Notebook: nanobody candidates against a Leptospira SRPBCC domain protein

The target is an SRPBCC domain-containing protein from Leptospira. The binder is a nanobody, a single antibody domain that reaches its target mainly through three loops, CDR1 to CDR3. Numbering runs straight along each chain shown, not by an antibody scheme.

Target sequence: METIRFSILIDADVKTVWHKMLEDSSYRIWAKEFHEGSYFEGSWEKESEIRFLAQDENDKPQGMYAKIRENIPYQFISIEHIGLISGGVIDTESEEVKNGPPLLKTIRFKKNPMEKQS

Starting binder sequence: QVQLQESGGGLVQAGGSLRLSCAASGSISWINKMGWYRQAPGKEREFVAGISRNGSTNYADSVKGRFTISRDNDTVYLQMNSLKPEDTAVYYCAAAVFPWDMFVGEITYWGQGTQVTVSS

The two are predicted to dock like this:
Amino acid sequence: METIRFSILIDADVKTVWHKMLEDSSYRIWAKEFHEGSYFEGSWEKESEIRFLAQDENDKPQGMYAKIRENIPYQFISIEHIGLISGGVIDTESEEVKNGPPLLKTIRFKKNPMEKQS
Amino acid sequence: QVQLQESGGGLVQAGGSLRLSCAASGSISWINKMGWYRQAPGKEREFVAGISRNGSTNYADSVKGRFTISRDNDTVYLQMNSLKPEDTAVYYCAAAVFPWDMFVGEITYWGQGTQVTVSS
């Protein structure tokens, strides 16, 4: 089975890509490729809570409630998704949450001269 | 987990239309984007169309103006008009869970596929 390739934009170094990916203003620009109006609230520090959000049809926050399990600057970050947000309300306890997908995502940062990110 | 069930494939003459459906079931509240990919024999699987949770759509250049993706609750549809023999492929429903999946390029869930055959 084929998947969409992982890409990193080559005309910037890893530190620049890291900052562009995680900083608030830059995040809002690239994340719209997956979901219009995407933003986050919280912190990328290890063990911090973070929420990945967009507005629903009623202008209420919807998205994912998460925790940063690992943050090794310029190398990788691990994100554990611990709940859902619907209508601005965090749900960490329902069967929908408990029966969700495997919830840990690790993102590695590496230089790749042949691939693009965006 | 999530199950994706496609339907609506078949044989159609060039210029005709088909409507594909994909019903999602299971832990679907985690899905941020659903869509369609296709794979012709001997070719790589390619993106066709996608629709995000908030209704935003995008299309491959090869199908713009002919295909329309839409959603009704947990079911995503692909209306395929003005079909060409080049559209012949197995069409796969796809669902993405994570908002940053563009960095890893991963589709989290795939359907079983439905054959679309367009004869001249």

Structures and outcomes here are all computed: every effect on binding comes from a modelled interface score, and nothing has been measured at the bench.

In the starting model, CDR3 does much of the work. Binder W100 sits among the target's W30, F52, I79 and I107, F103 lies against target M21 and W30, and M102 meets target W30, E33 and F34. Binder D101 forms a salt bridge with target K105. In CDR1, binder W30 covers a mostly nonpolar patch that includes target M64, L84 and V97, while S29 hydrogen-bonds to target E96. CDR2 contributes less, with R53 against target Q62 and N54 against target H35. This design is the first template; each candidate below is compared with the template current at that point.

1. The first candidate carries two swaps, S56G in CDR2 and V104T in CDR3. In the template, S56 only grazes target E36, while V104 rests on target F6. Consider S56G with V104T. Relative to the template, the affinity of this binder for the target is predicted to be raised. G56 has no steady partner, and T104 makes only light contact with target I8. Elsewhere, S27 now meets target N99 and W100 reaches target Y27, though binder W30 loses target H81. These small exchanges do not clearly explain the gain, and the two swaps are not separated. Both go into the new template.

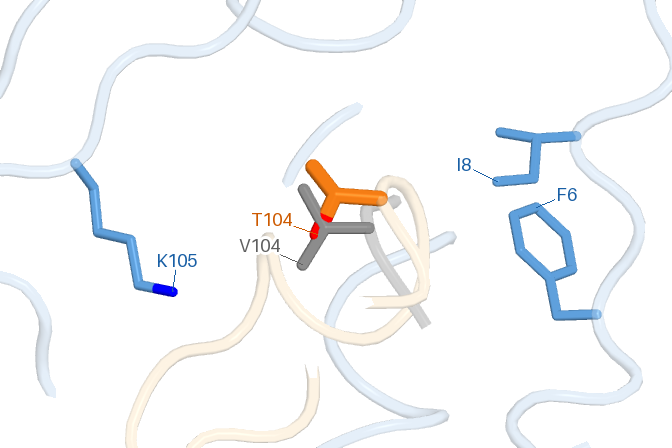
Close-up of V104T, with the old side chain gray, the new one orange, and target residues F6, I8 and K105 blue. Here and below, any dashes link polar atoms that lie close in one sampled model; only those that persist from model to model count as bonds in the text.

2. Next come A96E and P99D, both in CDR3. A96 lies loosely near target F34; P99 sits against target W30 and F34. What A96E and P99D do together, basically, is reduce predicted binding, and by a wide margin. The model no longer places either new side chain with confidence. A likely reason is that both swaps bring a negative charge close to aromatic residues, which offer it little compensation. Which swap costs more is unknown, and the template stays.

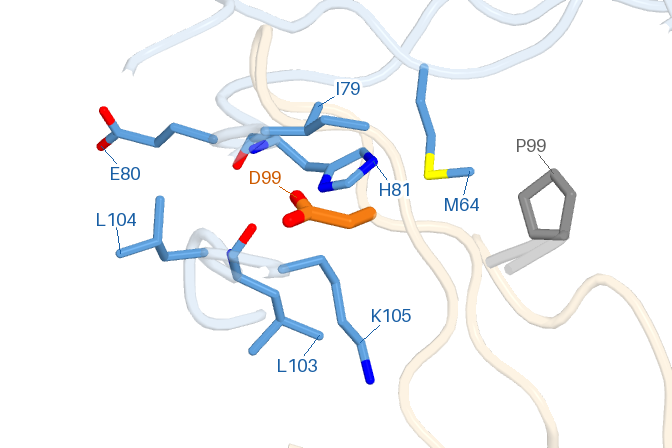
Close-up of P99D, laid onto the earlier design's pose, near target residues M64, H81 and K105.

3. This candidate has one swap, N32L in CDR1, where N32 rests against target F34. N32L yields a binder that, compared to the template, is predicted to grip the target less firmly. L32 has no reliable placement in the model. Leucine is greasy and might be expected to suit a phenylalanine neighbour, so the contacts do not explain the loss. N32 remains in the template.

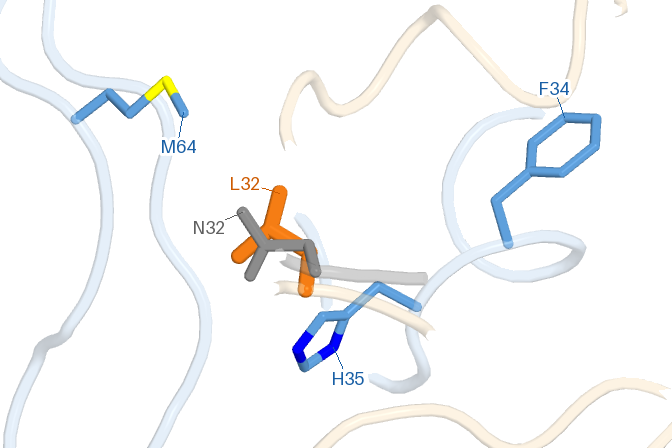
Close-up of N32L, with target residues F34, H35 and M64.

4. W100I tests the centre of CDR3. W100 touches a broad set of target residues: Y27, W30, W44, F52, I79, K105 and I107. W100I in the binder is expected to leave affinity for the target about the same. I100 keeps target W30, K105 and I107 and adds M21, but gives up the other four. Around it, K33 settles on target F34, and the N54 side chain hydrogen-bonds to target Q62 and to the backbone of target Q55. Isoleucine is smaller but still nonpolar, which may be enough for this greasy site. The swap is not carried forward here.

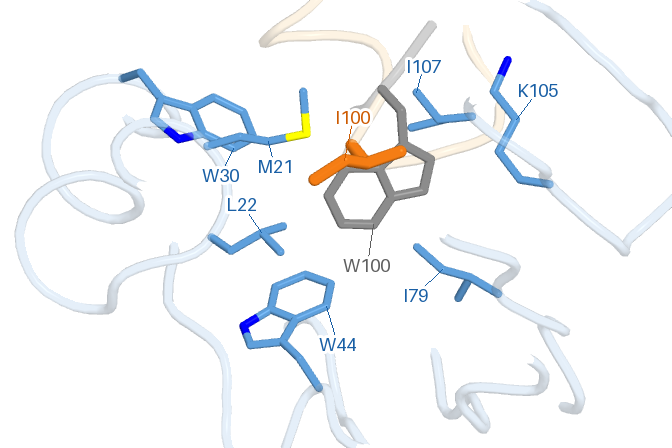
Close-up of W100I, with target residues including M21, W30, W44 and I107.

5. Two CDR1 swaps arrive together, I28R and W30Y. The backbone of I28 hydrogen-bonds to target E96. Binder W30 covers target M64, G83, L84, V97 and G100, and its side chain hydrogen-bonds to the backbone of target E96. Once I28R and W30Y are in the sequence, affinity is predicted to be lower. Neither new residue is placed with confidence. Tyrosine is smaller than tryptophan and may cover this broad patch less well, but the arginine could equally be at fault. The template is unchanged.

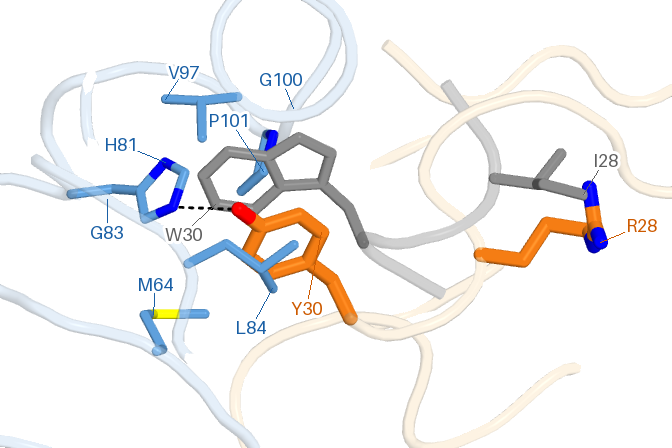
Close-up of W30Y and I28R, with target residues including M64, L84, V97 and G100.

6. W100I returns, now joined by M102E. W100 has the wide set of contacts described for candidate 4, and M102 rests on target F34. Consider W100I with M102E. Relative to the template, the affinity of this binder for the target is predicted to be raised. I100 sits as it did before, and E102 lies against target W30, E33 and F34. P99 gains target M64 and F103 gains V17, while S27 loses N99 and K33 loses a hydrogen bond to the backbone of E33. Since W100I alone changed little, the gain depends on M102E, alone or in combination with I100. The contacts do not say why, because E102 sits close to the like charge of target E33. Both swaps enter the template.

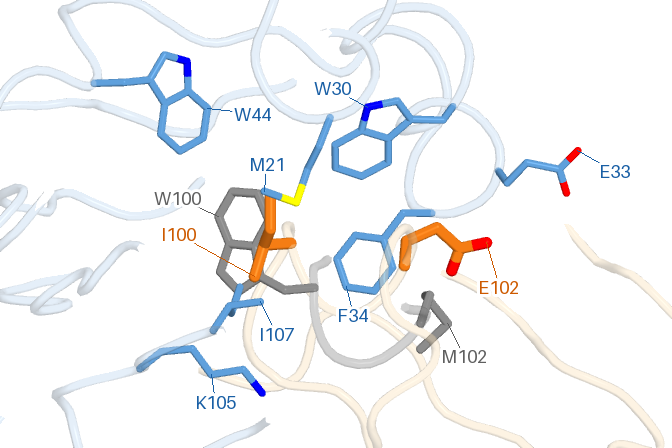
Close-up of W100I and M102E, with target residues including M21, W30, E33 and F34.

7. Here S52A in CDR2 is paired with F103L in CDR3. S52 lies lightly beside target F34 and H35; F103 is in contact with target V17, K20, M21 and W30. What S52A and F103L do, basically, is reduce predicted binding severely. The model gives no trustworthy position for either replacement. Leucine lacks the aromatic ring that F103 sets against target W30, a plausible cost, though S52A may share the blame. The template holds.

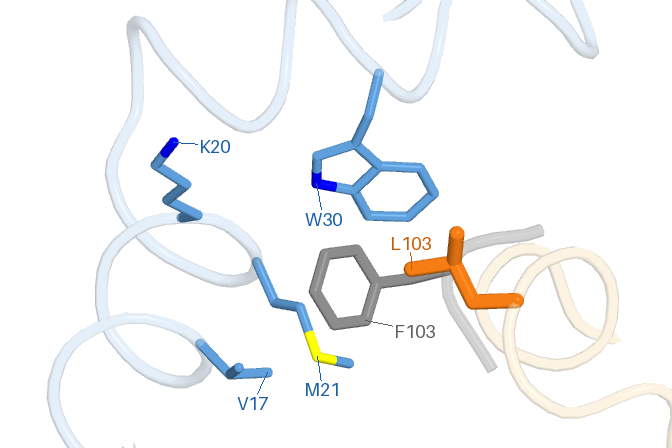
Close-up of F103L, with target residues V17, K20, M21 and W30.

8. I100F and E102M change two neighbouring parts of CDR3. I100 touches target M21, W30, K105 and I107, and E102 touches target W30, E33 and F34. I100F with E102M yields a binder that, compared to the template, is predicted to grip the target less firmly. F100 spreads over more of the target, reaching L22, Y27, W44, F52 and I79, but loses K105. M102 keeps only F34, and F103 loses V17. Wider aromatic contact evidently does not make up for the rest; losing E102 may matter, given candidate 6. Neither swap is kept.

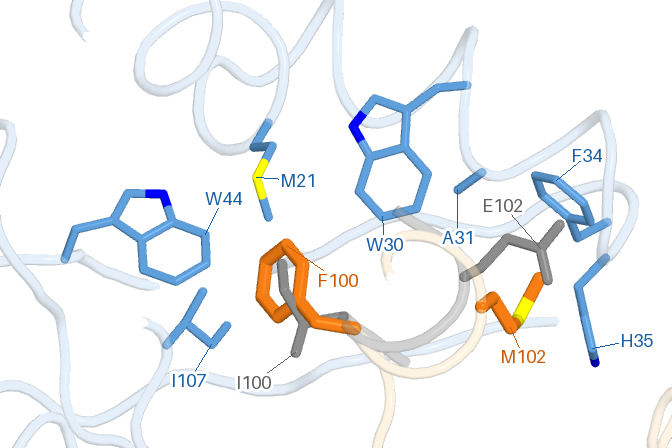
Close-up of I100F and E102M, with target residues including M21, W30, F34 and W44.

9. E102A and E106K alter two acidic CDR3 residues. E102 has the contacts just described, and E106 lies against target F6. E102A with E106K in the binder is expected to lower affinity for the target greatly. Neither A102 nor K106 has a dependable pose. Together the swaps remove two negative charges and add a positive one, which may upset the charge balance of the loop, but the two effects cannot be told apart. The template keeps both glutamates.

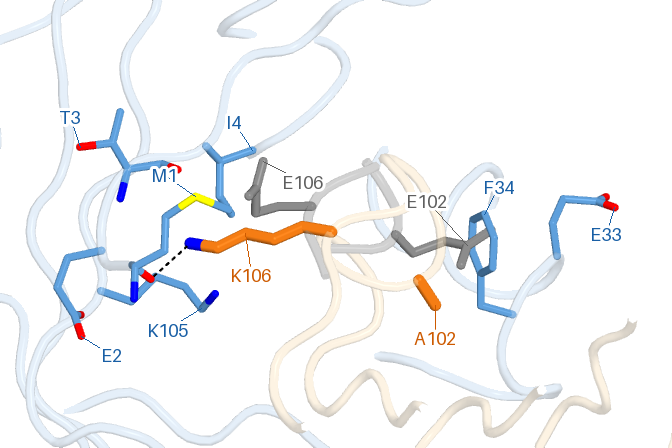
Close-up of E102A and E106K, with target residues including I4, E33, F34 and K105.

10. N54Y is a single swap in CDR2. N54 makes only slight contact with target H35 and E36. Once N54Y is in the sequence, affinity is predicted to be higher. Y54 now rests on target H35, A54 and Q62. The larger aromatic side chain probably helps by covering surface that asparagine leaves mostly open. Y54 joins the template.

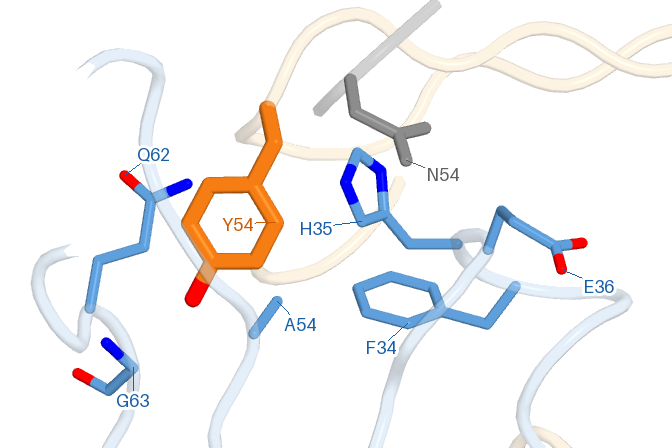
Close-up of N54Y, with target residues including H35, A54 and Q62.

11. S27T in CDR1 comes with F103W in CDR3. S27 lightly meets target G100, and F103 still touches target V17, K20, M21 and W30. Consider S27T with F103W. Relative to the template, the affinity of this binder for the target is predicted to be much lowered. T27 gains firmer contact with target N99 and G100, but W103 keeps only M21 and W30, and the whole pose shifts. F98 also loses target F6 and L104. Tryptophan may simply be too bulky for the space phenylalanine fills, though S27T is not cleared. The template stands.

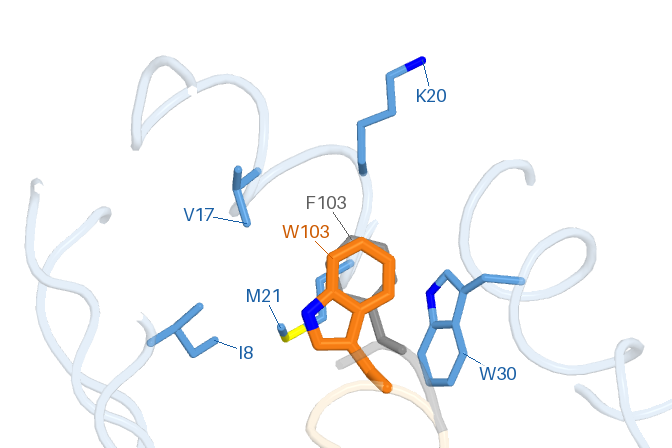
Close-up of F103W, with target residues I8, V17, K20, M21 and W30.

12. K33Q in CDR1 is paired with F98Y in CDR3. K33 rests on target F34, while F98 touches target F6, H81, L103, L104 and K105. What K33Q and F98Y do together, basically, is boost predicted binding. Q33 keeps only a light touch on target F34. Y98 holds H81, L103 and K105, adds I4, and its side chain hydrogen-bonds to the backbone of target P102. Tyrosine keeps the aromatic ring and adds a polar hydroxyl, a likely source of the gain, although K33Q is not tested apart from it. Both swaps are carried forward.

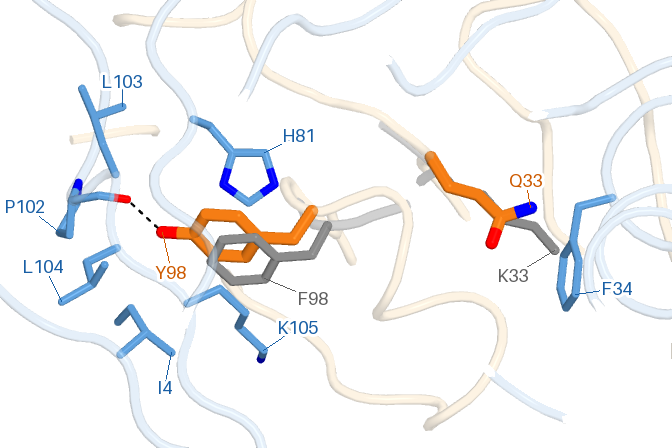
Close-up of F98Y and K33Q, with target residues including I4, F34, H81 and P102.

13. I100W and T104V put two starting residues back. I100 touches target M21, W30, I79, K105 and I107, and T104 rests on target I8. I100W with T104V yields a binder that, compared to the template, is predicted to grip the target far less firmly. Neither side chain is placed reliably. Tryptophan and isoleucine came out about even at position 100 in an earlier template, so size alone does not explain this drop; the altered surroundings or T104V may contribute. The template keeps I100 and T104.

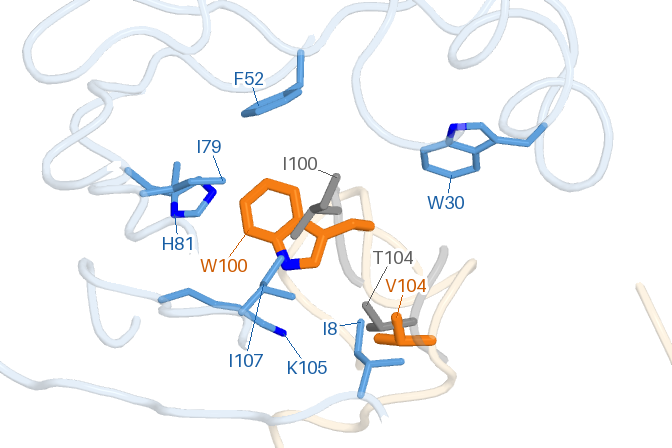
Close-up of I100W and T104V, with target residues including I8, W30, I79 and I107.

14. S52N in CDR2 is combined with Y109H at the end of CDR3. S52 lies lightly by target F34 and H35, and Y109 by target P101 and P102. S52N with Y109H in the binder is expected to lower affinity for the target greatly. The N52 side chain does gain a hydrogen bond to the backbone of target F34, but H109 finds no steady partner, and the backbone hydrogen bond from G56 to target H35 disappears. That lost bond may be part of the cost, yet the contacts do not account for so large a fall. Neither swap is kept.

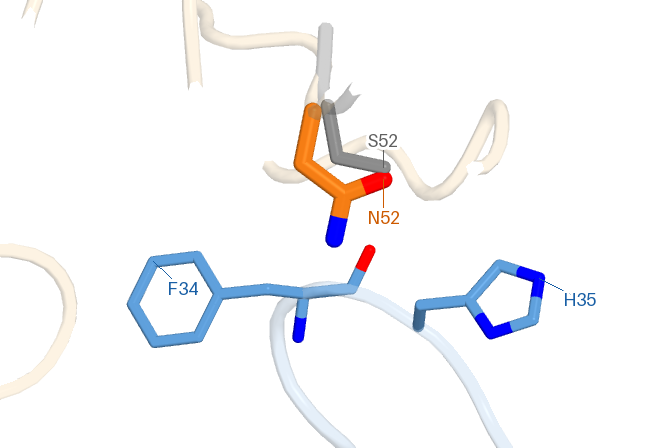
Close-up of S52N, with target residues F34 and H35.

15. P99A stands alone. P99, in CDR3, lies against target F52 and M64. Once P99A is in the sequence, affinity is predicted to be far lower. A99 has no confident placement. Alanine is smaller and lacks proline's ring, so it probably fills less space and leaves the loop freer to move. P99 stays.

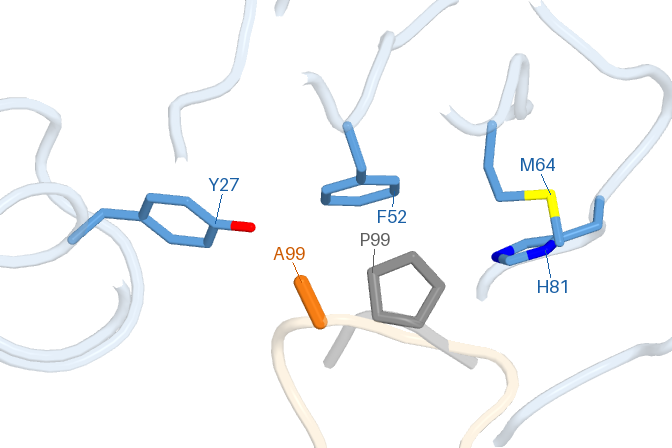
Close-up of P99A, with target residues Y27, F52, M64 and H81.

16. Y54W in CDR2 is joined by F103M in CDR3. Y54 touches target H35, A54, Q62 and G63; F103 touches target V17, K20, M21 and W30. Consider Y54W with F103M. Relative to the template, the affinity of this binder for the target is predicted to be greatly lowered. W54 loses H35, while M103 loses V17 and K20 and gains Y27. The G56 hydrogen bond to target H35 is gone too. Methionine has no aromatic ring to set against target W30, which may hurt, but the share due to Y54W is unknown. The template does not change.

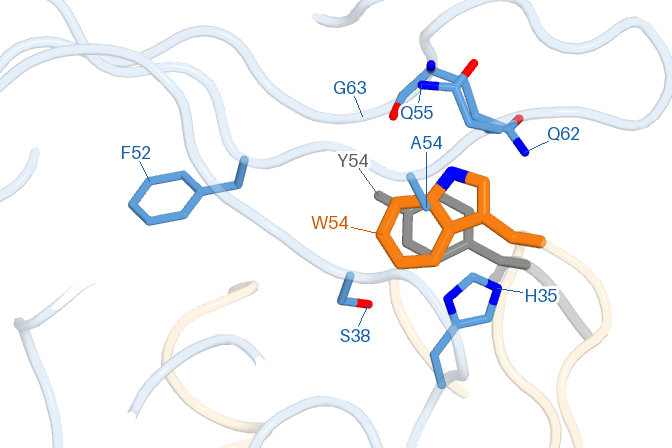
Close-up of Y54W, with target residues including H35, A54, Q62 and G63.

17. W30L in CDR1 and R53Y in CDR2 are tried together. Binder W30 spans target M64, H81, I82, G83, L84, V97, G100, P101 and L103, and its side chain hydrogen-bonds to the backbone of V97. R53 rests on target M64. What W30L and R53Y do, basically, is reduce predicted binding by a large amount. Neither new residue has a credible pose. Leucine is much smaller than tryptophan and its side chain cannot hydrogen-bond, a likely cost, with R53Y still unresolved. Both original residues stay.

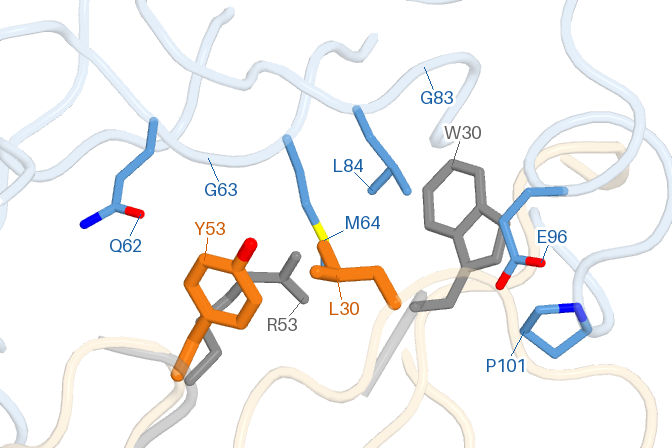
Close-up of W30L and R53Y, laid onto the earlier design's pose, near target residues including M64, L84 and P101.

18. W30V and N32L both fall in CDR1. Binder W30 has the broad contacts just described, and N32 lies lightly near target M64. W30V with N32L yields a binder that, compared to the template, is predicted to grip the target far less firmly. Again neither side chain settles. Valine is smaller still and probably leaves much of the patch uncovered, while N32L was already unfavourable alone. The template remains as it was.

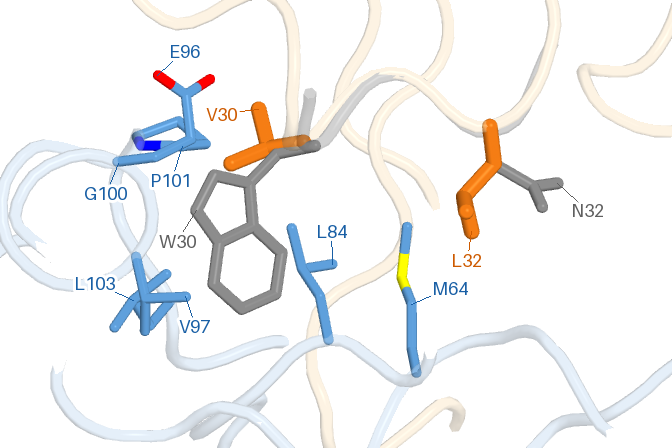
Close-up of W30V and N32L, laid onto the earlier design's pose, near target residues including M64, L84, V97 and P101.

The best design overall is candidate 12. It differs from the start by K33Q, N54Y, S56G, F98Y, W100I, M102E and V104T, and is predicted to bind far better than the starting design, with moderate confidence in the modelled interface.

Final binder sequence: QVQLQESGGGLVQAGGSLRLSCAASGSISWINQMGWYRQAPGKEREFVAGISRYGGTNYADSVKGRFTISRDNDTVYLQMNSLKPEDTAVYYCAAAVYPIDEFTGEITYWGQGTQVTVSS

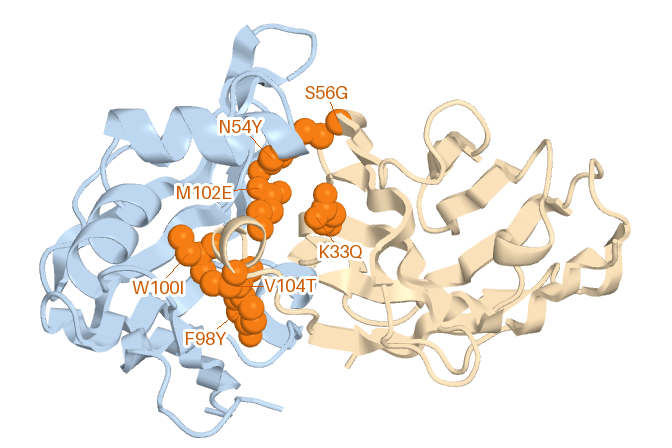
The whole final complex, with the target pale blue, the binder pale orange, and the side chains that differ from the start shown as orange spheres.

What this target wants from a binder, as far as the predictions go, is a well-filled nonpolar interface with a few polar contacts at its edges. At binder position 30 they favor tryptophan: tyrosine, leucine and valine all came with losses, though always beside another swap. At 103 they favor phenylalanine, since leucine, tryptophan and methionine all fared badly, again in pairs. Proline at 99 has firmer support, because alanine alone was costly. At 54, tyrosine beat asparagine on its own; tryptophan there is doubtful.

Position 100 needs a nonpolar side chain, and isoleucine serves well beside E102, while larger aromatics brought no benefit. Glutamate at 102 is favored over methionine or alanine, though the contacts do not show why. Tyrosine at 98 looks useful for its ring and its hydrogen bond to target P102, with some credit possibly due to Q33. Asparagine at 32 should not become leucine. D101 keeps its modelled salt bridge with target K105, but was never varied. The things to avoid are shrinking the tryptophan at 30, loosening the loop at 99, and placing new charge against the target's aromatic residues, the last resting on a single paired test.